# Designing a minibinder against a lipoprotein

A tryptophan lay at the centre of the site on the target, a lipoprotein, with an open strand edge beside it and several arginines nearby. The starting minibinder met this surface mainly through its N-terminal loop and second helix.

Target sequence: MSSGTGITDADGHPVTVTVTPATPGEDPASALRIGIRRTPPAGEHVWSCTPEAARELAAGLLRAAEEAENAPAGRPVTVEAGRLRRGDVRDGDRAMTVESVRTDGSTVHVTWKSGAGRSWTQAYAADAAITLKRRLPEGR

Starting binder: QEILVFKSQEAFARYVVSYYRDYRRRVESGESVSKDETEFLLDMIDQGKGLAKTNPTVAEILKQIQ

A model of the two together, with the target as the first chain:
């Protein structure tokens, strides 16, 4: 019985994640492997790793999914901090999104939201250069 | 929950160094660190790399992470 993850690849083919013993018939707890299997059609593809490596892969997949969801359609642009808007995404390897902006004279207080869900507020001179990825608007 | 407010780019960078040093100490001593703490550190380091491109003082401060 397959628990089934409901995962499919871009072509609609099922992808399953399994836990299997590395040595048949021995103590399964001592040599368990994590397998990623693409099911038919041609050329079954199985990649396997230790539980530790699987945790690293999962973290990497989550970061990649966030990056793809926030990827700009064009080149990064540079704007002054005073022109930042909620929803702008900073250019960089990790997704950082403007959660809020408060202007106080020539100082702008930007609250950044990270992919990990934590926030911090950073003060900038209003004319400070900030490089952005563009994010497709979600109904303004 | 802690509210993090940085009044300058240099203050942010110094906070990142302090967080990194505590994180490293905990890992080296065998203390538990969470996935959330690790991801937050990585997010802050990436923010700092961006700041360092235009702020040499931030770049200098962040050398302490190397």
């Amino acid at each position: 019985m397959s628990s089934g993850t409901g995962i499919t690849d871009a072509d609609g083919h099922p992808v399953t994640v399994t836990v299997t013993p590395a040595t048949p018939g021995e103590d399964p707890a001592s040599a368990l492997r994590i397998g990623i299997r693409r099911t038919p059609p041609a050329g079954e593809h199985v990649w396997s790793c230790t539980p530790e490596a699987a945790r690293e892969l999962a973290a990497g997949l989550l970061r990649a999914a966030e990056e793809a969801e926030n990827a700009p359609a064009g080149r990064p642009v540079t704007v002054e901090a005073g022109r930042l808007r909620r929803g702008d995404v900073r250019d960089g390897d990790r997704a950082m999104t403007v959660e809020s902006v408060r202007t106080d004279g020539s100082t702008v207080h930007v609250t950044w939201k990270s992919g990990a869900g934590r926030s911090w507020t950073q003060a900038y001179a209003a004319d400070a250069a900030i490089t952005l990825k563009r994010r497709l608007p979600e109904g303004r | 929950q802690e509210i993090l407010v940085f009044k300058s780019q240099e203050a942010f960078a110094r906070y990142v160094v302090s967080y990194y040093r505590d994180y490293r100490r905990r890992v080296e001593s065998g203390e538990s660190v969470s996935k959330d703490e690790t991801e937050f550190l990585l997010d802050m380091i990436d923010q700092g790399k961006g700041l360092a491109k235009t702020n040499p003082t931030v770049a200098e401060i962040l050398k302490q992470i190397q």

Every structure and effect on binding described here came from computation rather than experiment. All substitutions were made in the 66-residue binder, and residues with higher numbers belong to the target.

## Round 1

Phe40 to Asp was classed as affinity-reducing in the prediction. Phe40 had rested against target Arg118 and Trp120, and the variant could not be placed reliably. Aspartate could in principle pair with the arginine, but that apparently did not make up for the lost ring.

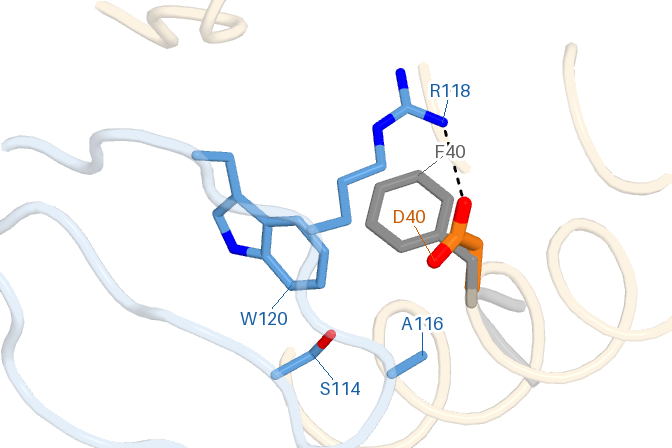
Phe40 to Asp, with the old side chain gray, the new one orange, and target residues including Arg118 and Trp120 blue. The close-ups each come from a single predicted structure, whose polar contacts are dashed; only those that persist from model to model count as bonds in the text.

## Round 2

Glu39 to Lys, Phe40 to Gln, Asp43 to His and Gln47 to Val, compared with the starting design, were predicted to reduce affinity sharply. No dependable complex emerged. Glu39 and Asp43 had both formed salt bridges with target Arg94, so lost charge pairing probably contributed.

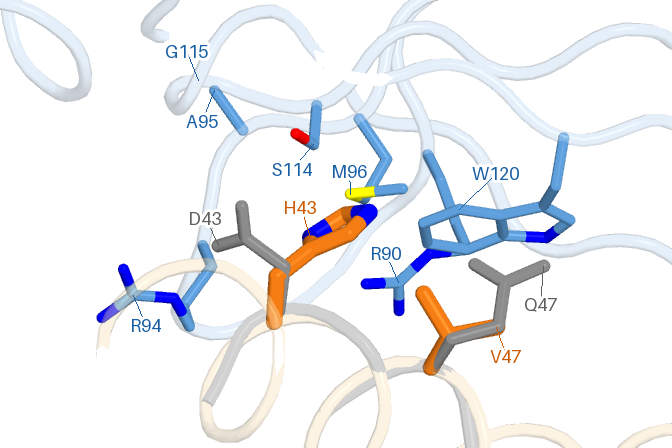
Asp43 to His and Gln47 to Val, overlaid on the earlier pose near target Arg90, Arg94 and Trp120.

## Round 3

Leu4 to Phe, Val5 to Arg, Phe12 to Ile and Leu51 to Tyr greatly weakened predicted binding. Leu4 and Phe12 had touched target Trp120, and Val5 had touched Thr121. Reshaping this cluster may have disturbed the loop, though the variant's position was too uncertain to tell.

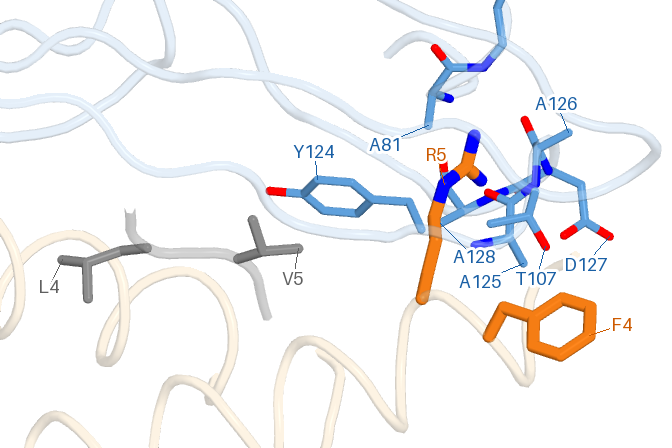
Leu4 to Phe and Val5 to Arg, overlaid on the earlier pose with target Tyr124, Ala125 and Asp127.

## Round 4

The variant with Gln9 to Phe, Lys35 to Phe, Phe40 to Ile and Leu42 to Glu showed much poorer predicted binding. Its placement was unresolved. Isoleucine lacks the flat face that Phe40 had offered target Arg118 and Trp120, one possible cause alongside the replacement of Leu42, which had leaned on Arg94.

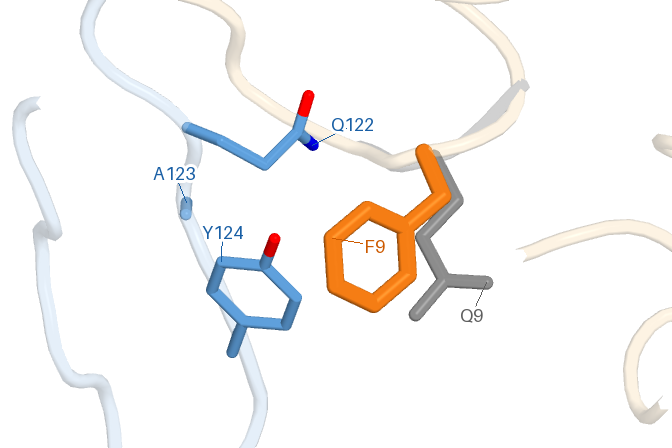
Gln9 to Phe, overlaid on the earlier pose near target Gln122 and Tyr124.

## Round 5

Phe6 to Lys with Ser8 to Thr was classed as strongly affinity-reducing by the calculation. Phe6 had lain against target Trp120 while its backbone hydrogen-bonded to Thr121 and Ala123, and Ser8 had bonded to Gln122. The variant found no convincing fit, perhaps because a charged lysine could not anchor the loop on the tryptophan.

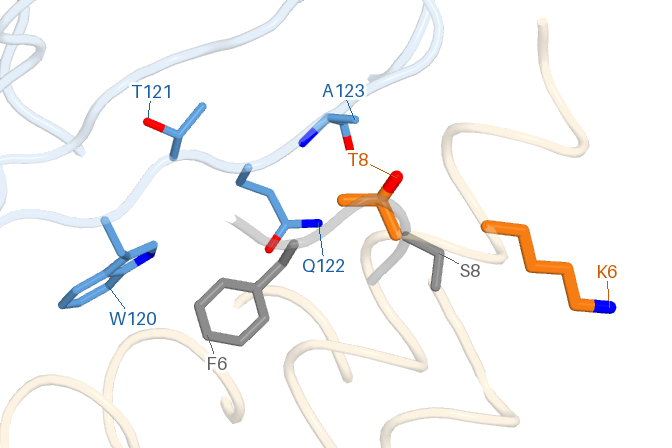
Phe6 to Lys and Ser8 to Thr, overlaid on the earlier pose along target Trp120 to Ala123.

## Round 6

Glu37 to Asp, Glu39 to Arg, Phe40 to Trp and Asp43 to Glu were predicted to lower affinity far below that of the starting design. The new contacts could not be trusted. Arg39 may have repelled target Arg94, and the larger side chains at 40 and 43 may have fitted poorly despite their similar chemistry.

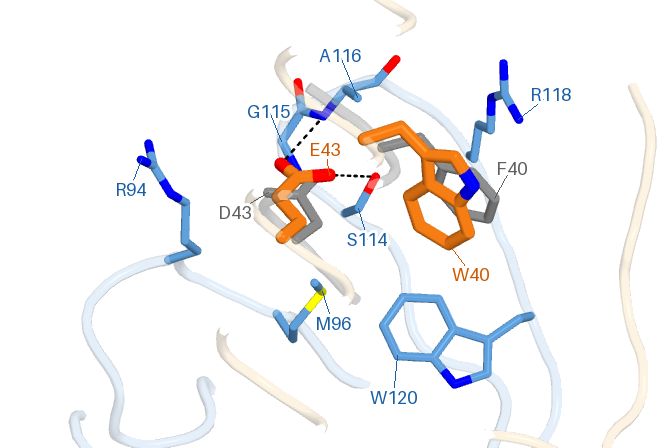
Asp43 to Glu and Phe40 to Trp near target Arg94, Ser114, Arg118 and Trp120.

## Round 7

Leu4 to Val, Phe12 to Ser, Leu42 to Gln and Leu51 to Phe severely weakened modelled binding. No clear binding arrangement resulted. Shrinking both Leu4 and Phe12 plausibly took nonpolar cover away from target Trp120. The starting sequence remained the best design so far.

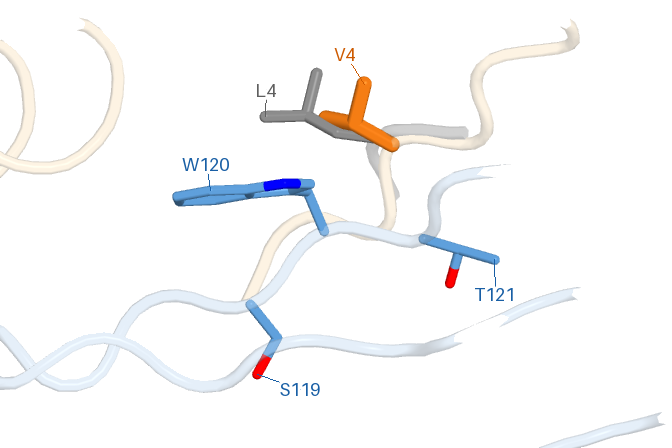
Leu4 to Val, overlaid on the earlier pose near target Ser119, Trp120 and Thr121.

## Round 8

The Gln47 to Phe variant showed far better predicted binding and became the best design so far. Glutamine had hydrogen-bonded to target Arg90 and Tyr124 and touched Arg90 and Trp120. Phenylalanine gave up the hydrogen bonds, kept the packing, and also reached Met96, Trp112 and Gln122. This patch, lined by a methionine and tryptophans, seemed to suit a nonpolar ring much better than an amide.

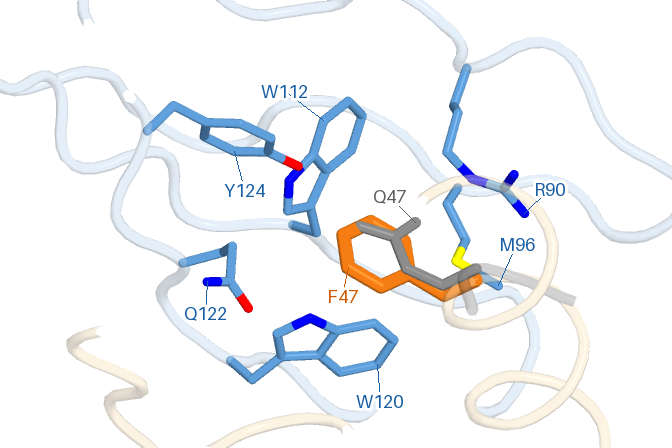
Gln47 to Phe among target Arg90, Met96, Trp112 and Trp120.

## Round 9

Leu4 to Phe, Phe40 to Tyr, Leu42 to Glu and Asp43 to Asn were together computed to be strongly affinity-reducing. The binder's position became uncertain. Asp43 had paired with target Arg94 and hydrogen-bonded to Ser114 and the Ala116 backbone. Asparagine kept roughly that shape without the charge, a plausible cost that could not be separated from the other substitutions.

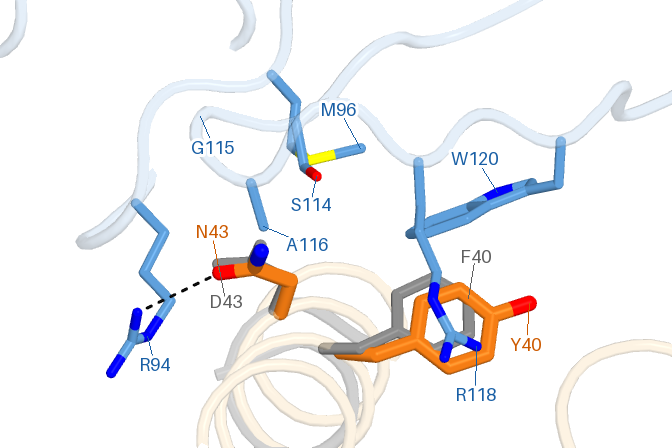
Asp43 to Asn and Phe40 to Tyr near target Arg94, Ser114, Arg118 and Trp120.

## Round 10

Gln9 to His with Tyr20 to Glu, compared with the best design so far, was predicted to roughly preserve affinity. His9 settled against target Gln122 and Tyr124, which glutamine had only grazed, while position 20 had no lasting contact either way. The added packing brought no evident benefit, and neither substitution was kept.

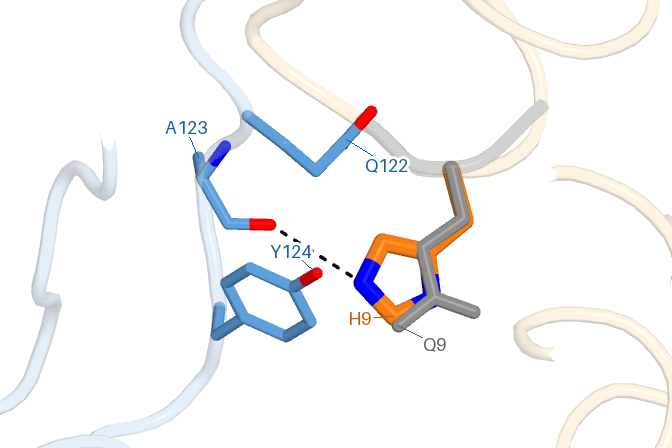
Gln9 to His beside target Gln122 and Tyr124.

## Round 11

Ser8 to Thr with Leu51 to Phe improved predicted binding, and both were carried forward. Thr8 retained the backbone hydrogen bond to target Gln122. Phe51 lay against Gln122 and Tyr124, which leucine had scarcely reached, while Phe47 lost its contact with Gln122. The larger ring may have helped, but neither substitution was tested alone.

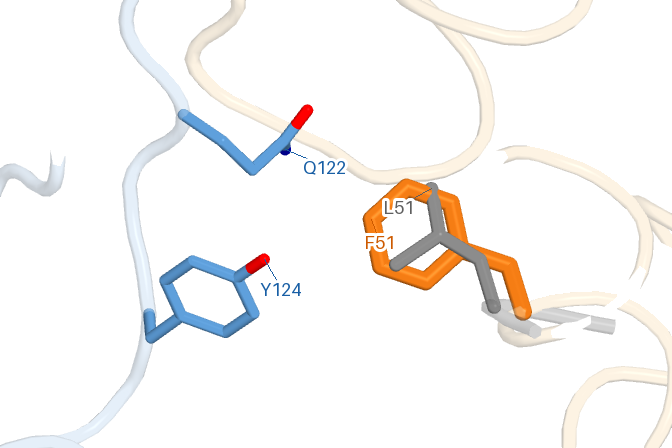
Leu51 to Phe beside target Gln122 and Tyr124.

## Round 12

The variant with Asp43 to Leu and Phe47 to Trp showed much poorer computed binding. Trp47 touched the same target residues as Phe47. Leu43 met Arg94, Met96 and Trp120 but could not make aspartate's salt bridge or hydrogen bonds, and binder Asp46 also lost hold of Arg94. These polar losses probably outweighed gains elsewhere, including a salt bridge from binder Asp36 to Arg118.

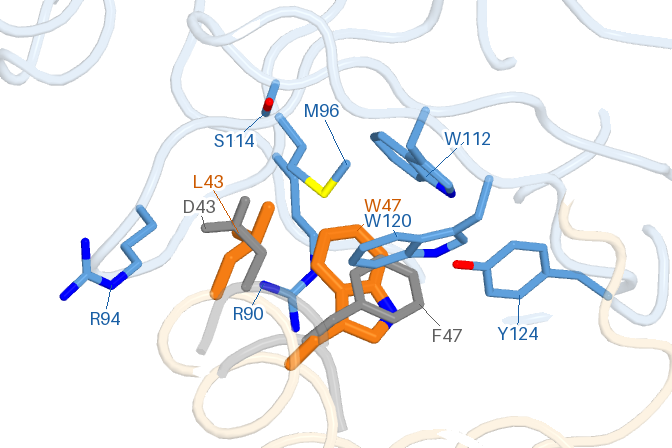
Phe47 to Trp and Asp43 to Leu near target Arg94, Met96, Trp112 and Trp120.

## Round 13

Glu2 to Pro, Lys7 to Glu, Phe12 to Met and Tyr20 to Asp were classed as affinity-enhancing in the prediction, and all were kept. Glu7 gained a hydrogen bond to target His109. Elsewhere, the Phe6 backbone bonded to Gln122, Met44 met Trp120, and Phe47 regained Gln122.

Against this, Pro2 gave up a salt bridge with Arg118, Met12 no longer lay on Trp120, and Asp43 lost its bond to Ala116. Position 20 still made no lasting contact. A small resettling of the interface may explain the gain, for which no single substitution could be credited.

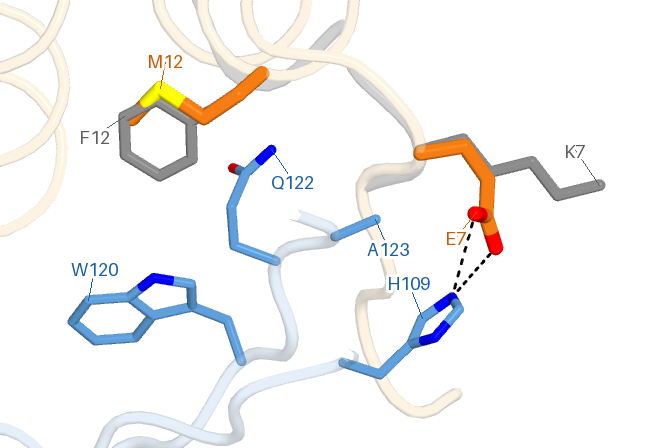
Lys7 to Glu and Phe12 to Met near target His109, Trp120 and Gln122.

## Round 14

Lys49 to Arg with Phe51 to Leu was predicted to leave affinity close to that of the best design so far, and was not adopted. Neither side chain at 49 engaged the target steadily. Leu51 kept contact with Tyr124 but lost Gln122, suggesting that the ring was dispensable in this background.

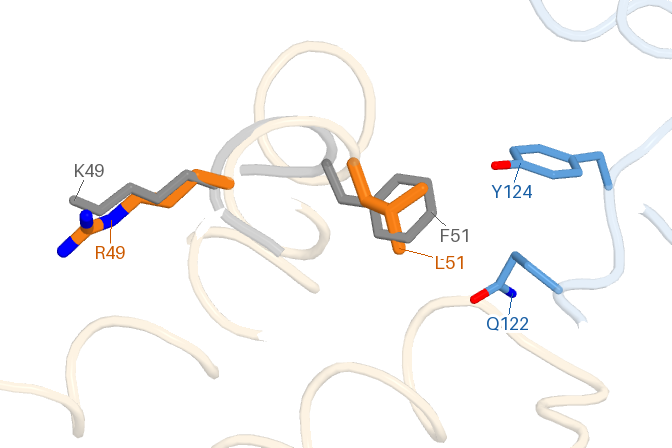
Phe51 to Leu and Lys49 to Arg with target Gln122 and Tyr124.

## Round 15

Val5 to Tyr, Gln9 to Thr, Leu42 to Asp and Asp43 to Trp greatly weakened predicted binding. Tyr5 hydrogen-bonded to target His109 as Glu7 let go of it. Asp42 formed a salt bridge with Arg94, but those from positions 39 and 43 disappeared. Trp43 spread over Arg94 to Met96, Ser114 and Gly115 without the hydrogen bond to Ser114. Broader packing again seemed a poor exchange for aspartate's polar contacts.

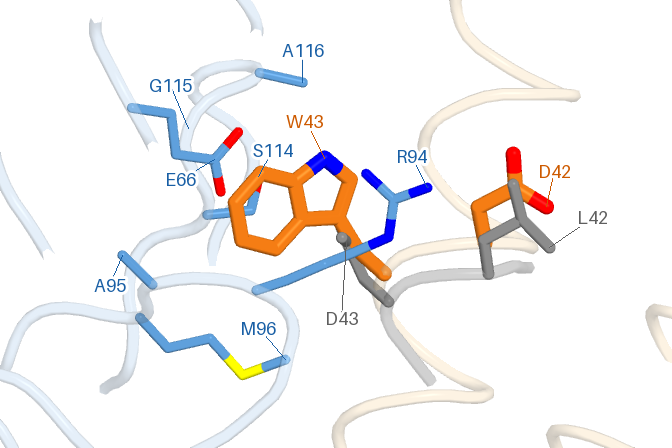
Asp43 to Trp and Leu42 to Asp near target Arg94, Met96 and Ser114.

## Round 16

The Met44 to Gln variant showed poorer predicted binding. Both side chains touched target Trp120, so the contacts alone did not explain the result. A polar amide probably pays more than methionine for giving up water beside an aromatic ring.

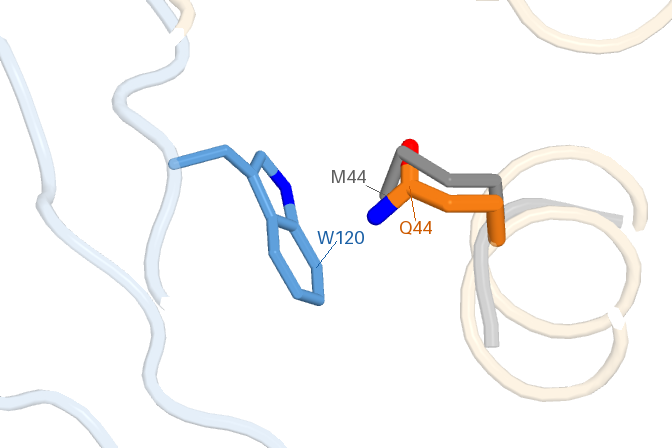
Met44 to Gln beside target Trp120.

## Round 17

Leu4 to Pro with Glu7 to Lys was computed to be about affinity-neutral, and was not kept. Pro4 preserved both the contact with target Trp120 and the backbone pairing with Thr121. The hydrogen bonds from Glu7 to His109 and from Phe6 to Gln122 were lost, while binder Ile3 picked up Ser119. Neither lost bond therefore appeared essential.

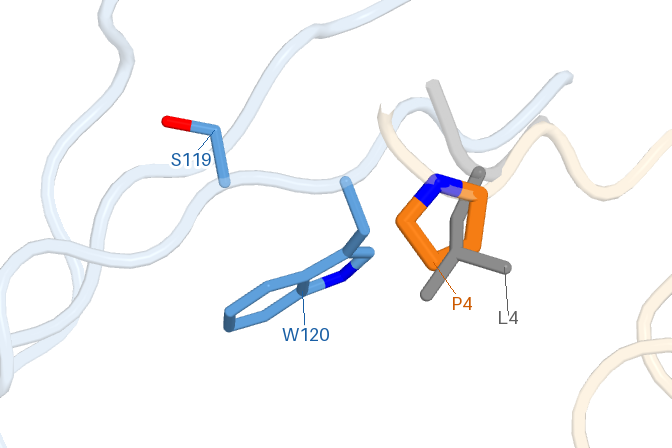
Leu4 to Pro beside target Ser119 and Trp120.

## The final design

The best design overall came from round 13, and its predicted binding was far better than at the start. It carried Glu2 to Pro, Lys7 to Glu, Ser8 to Thr, Phe12 to Met, Tyr20 to Asp, Gln47 to Phe and Leu51 to Phe, and its interface was modelled with confidence.

Final binder: QPILVFETQEAMARYVVSYDRDYRRRVESGESVSKDETEFLLDMIDFGKGFAKTNPTVAEILKQIQ

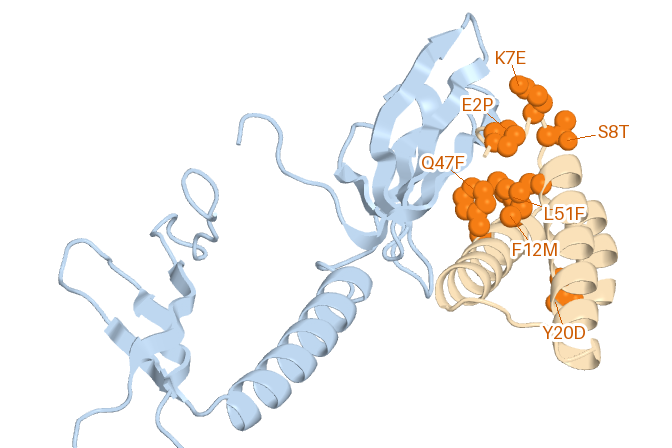
The final complex, with the target pale blue, the binder pale orange, and side chains that differ from the start as orange spheres.

## What this target wants from a binder

The predictions favored nonpolar side chains around target Trp120. The clearest gain came from phenylalanine at binder position 47, which also reached Met96 and Trp112. Phe40 and Met44 each outperformed a polar replacement tested alone. In the loop, Leu4 and Phe6 covered the same tryptophan while their backbones paired with the strand at Thr121 and Ala123.

They also favored acidic residues facing target Arg90 and Arg94, supplied by Glu39, Asp43 and Asp46, although Asp46 was never varied. Every variant lacking Asp43 fared far worse, always in the company of other substitutions. Positions 7 and 51 appeared more tolerant, and position 4 accepted proline.

The predictions argued against aspartate at 40, glutamine at 44 or 47 and, less certainly, against positive charge at 6 or 39 or trading the polar contacts of Asp43 for bulk.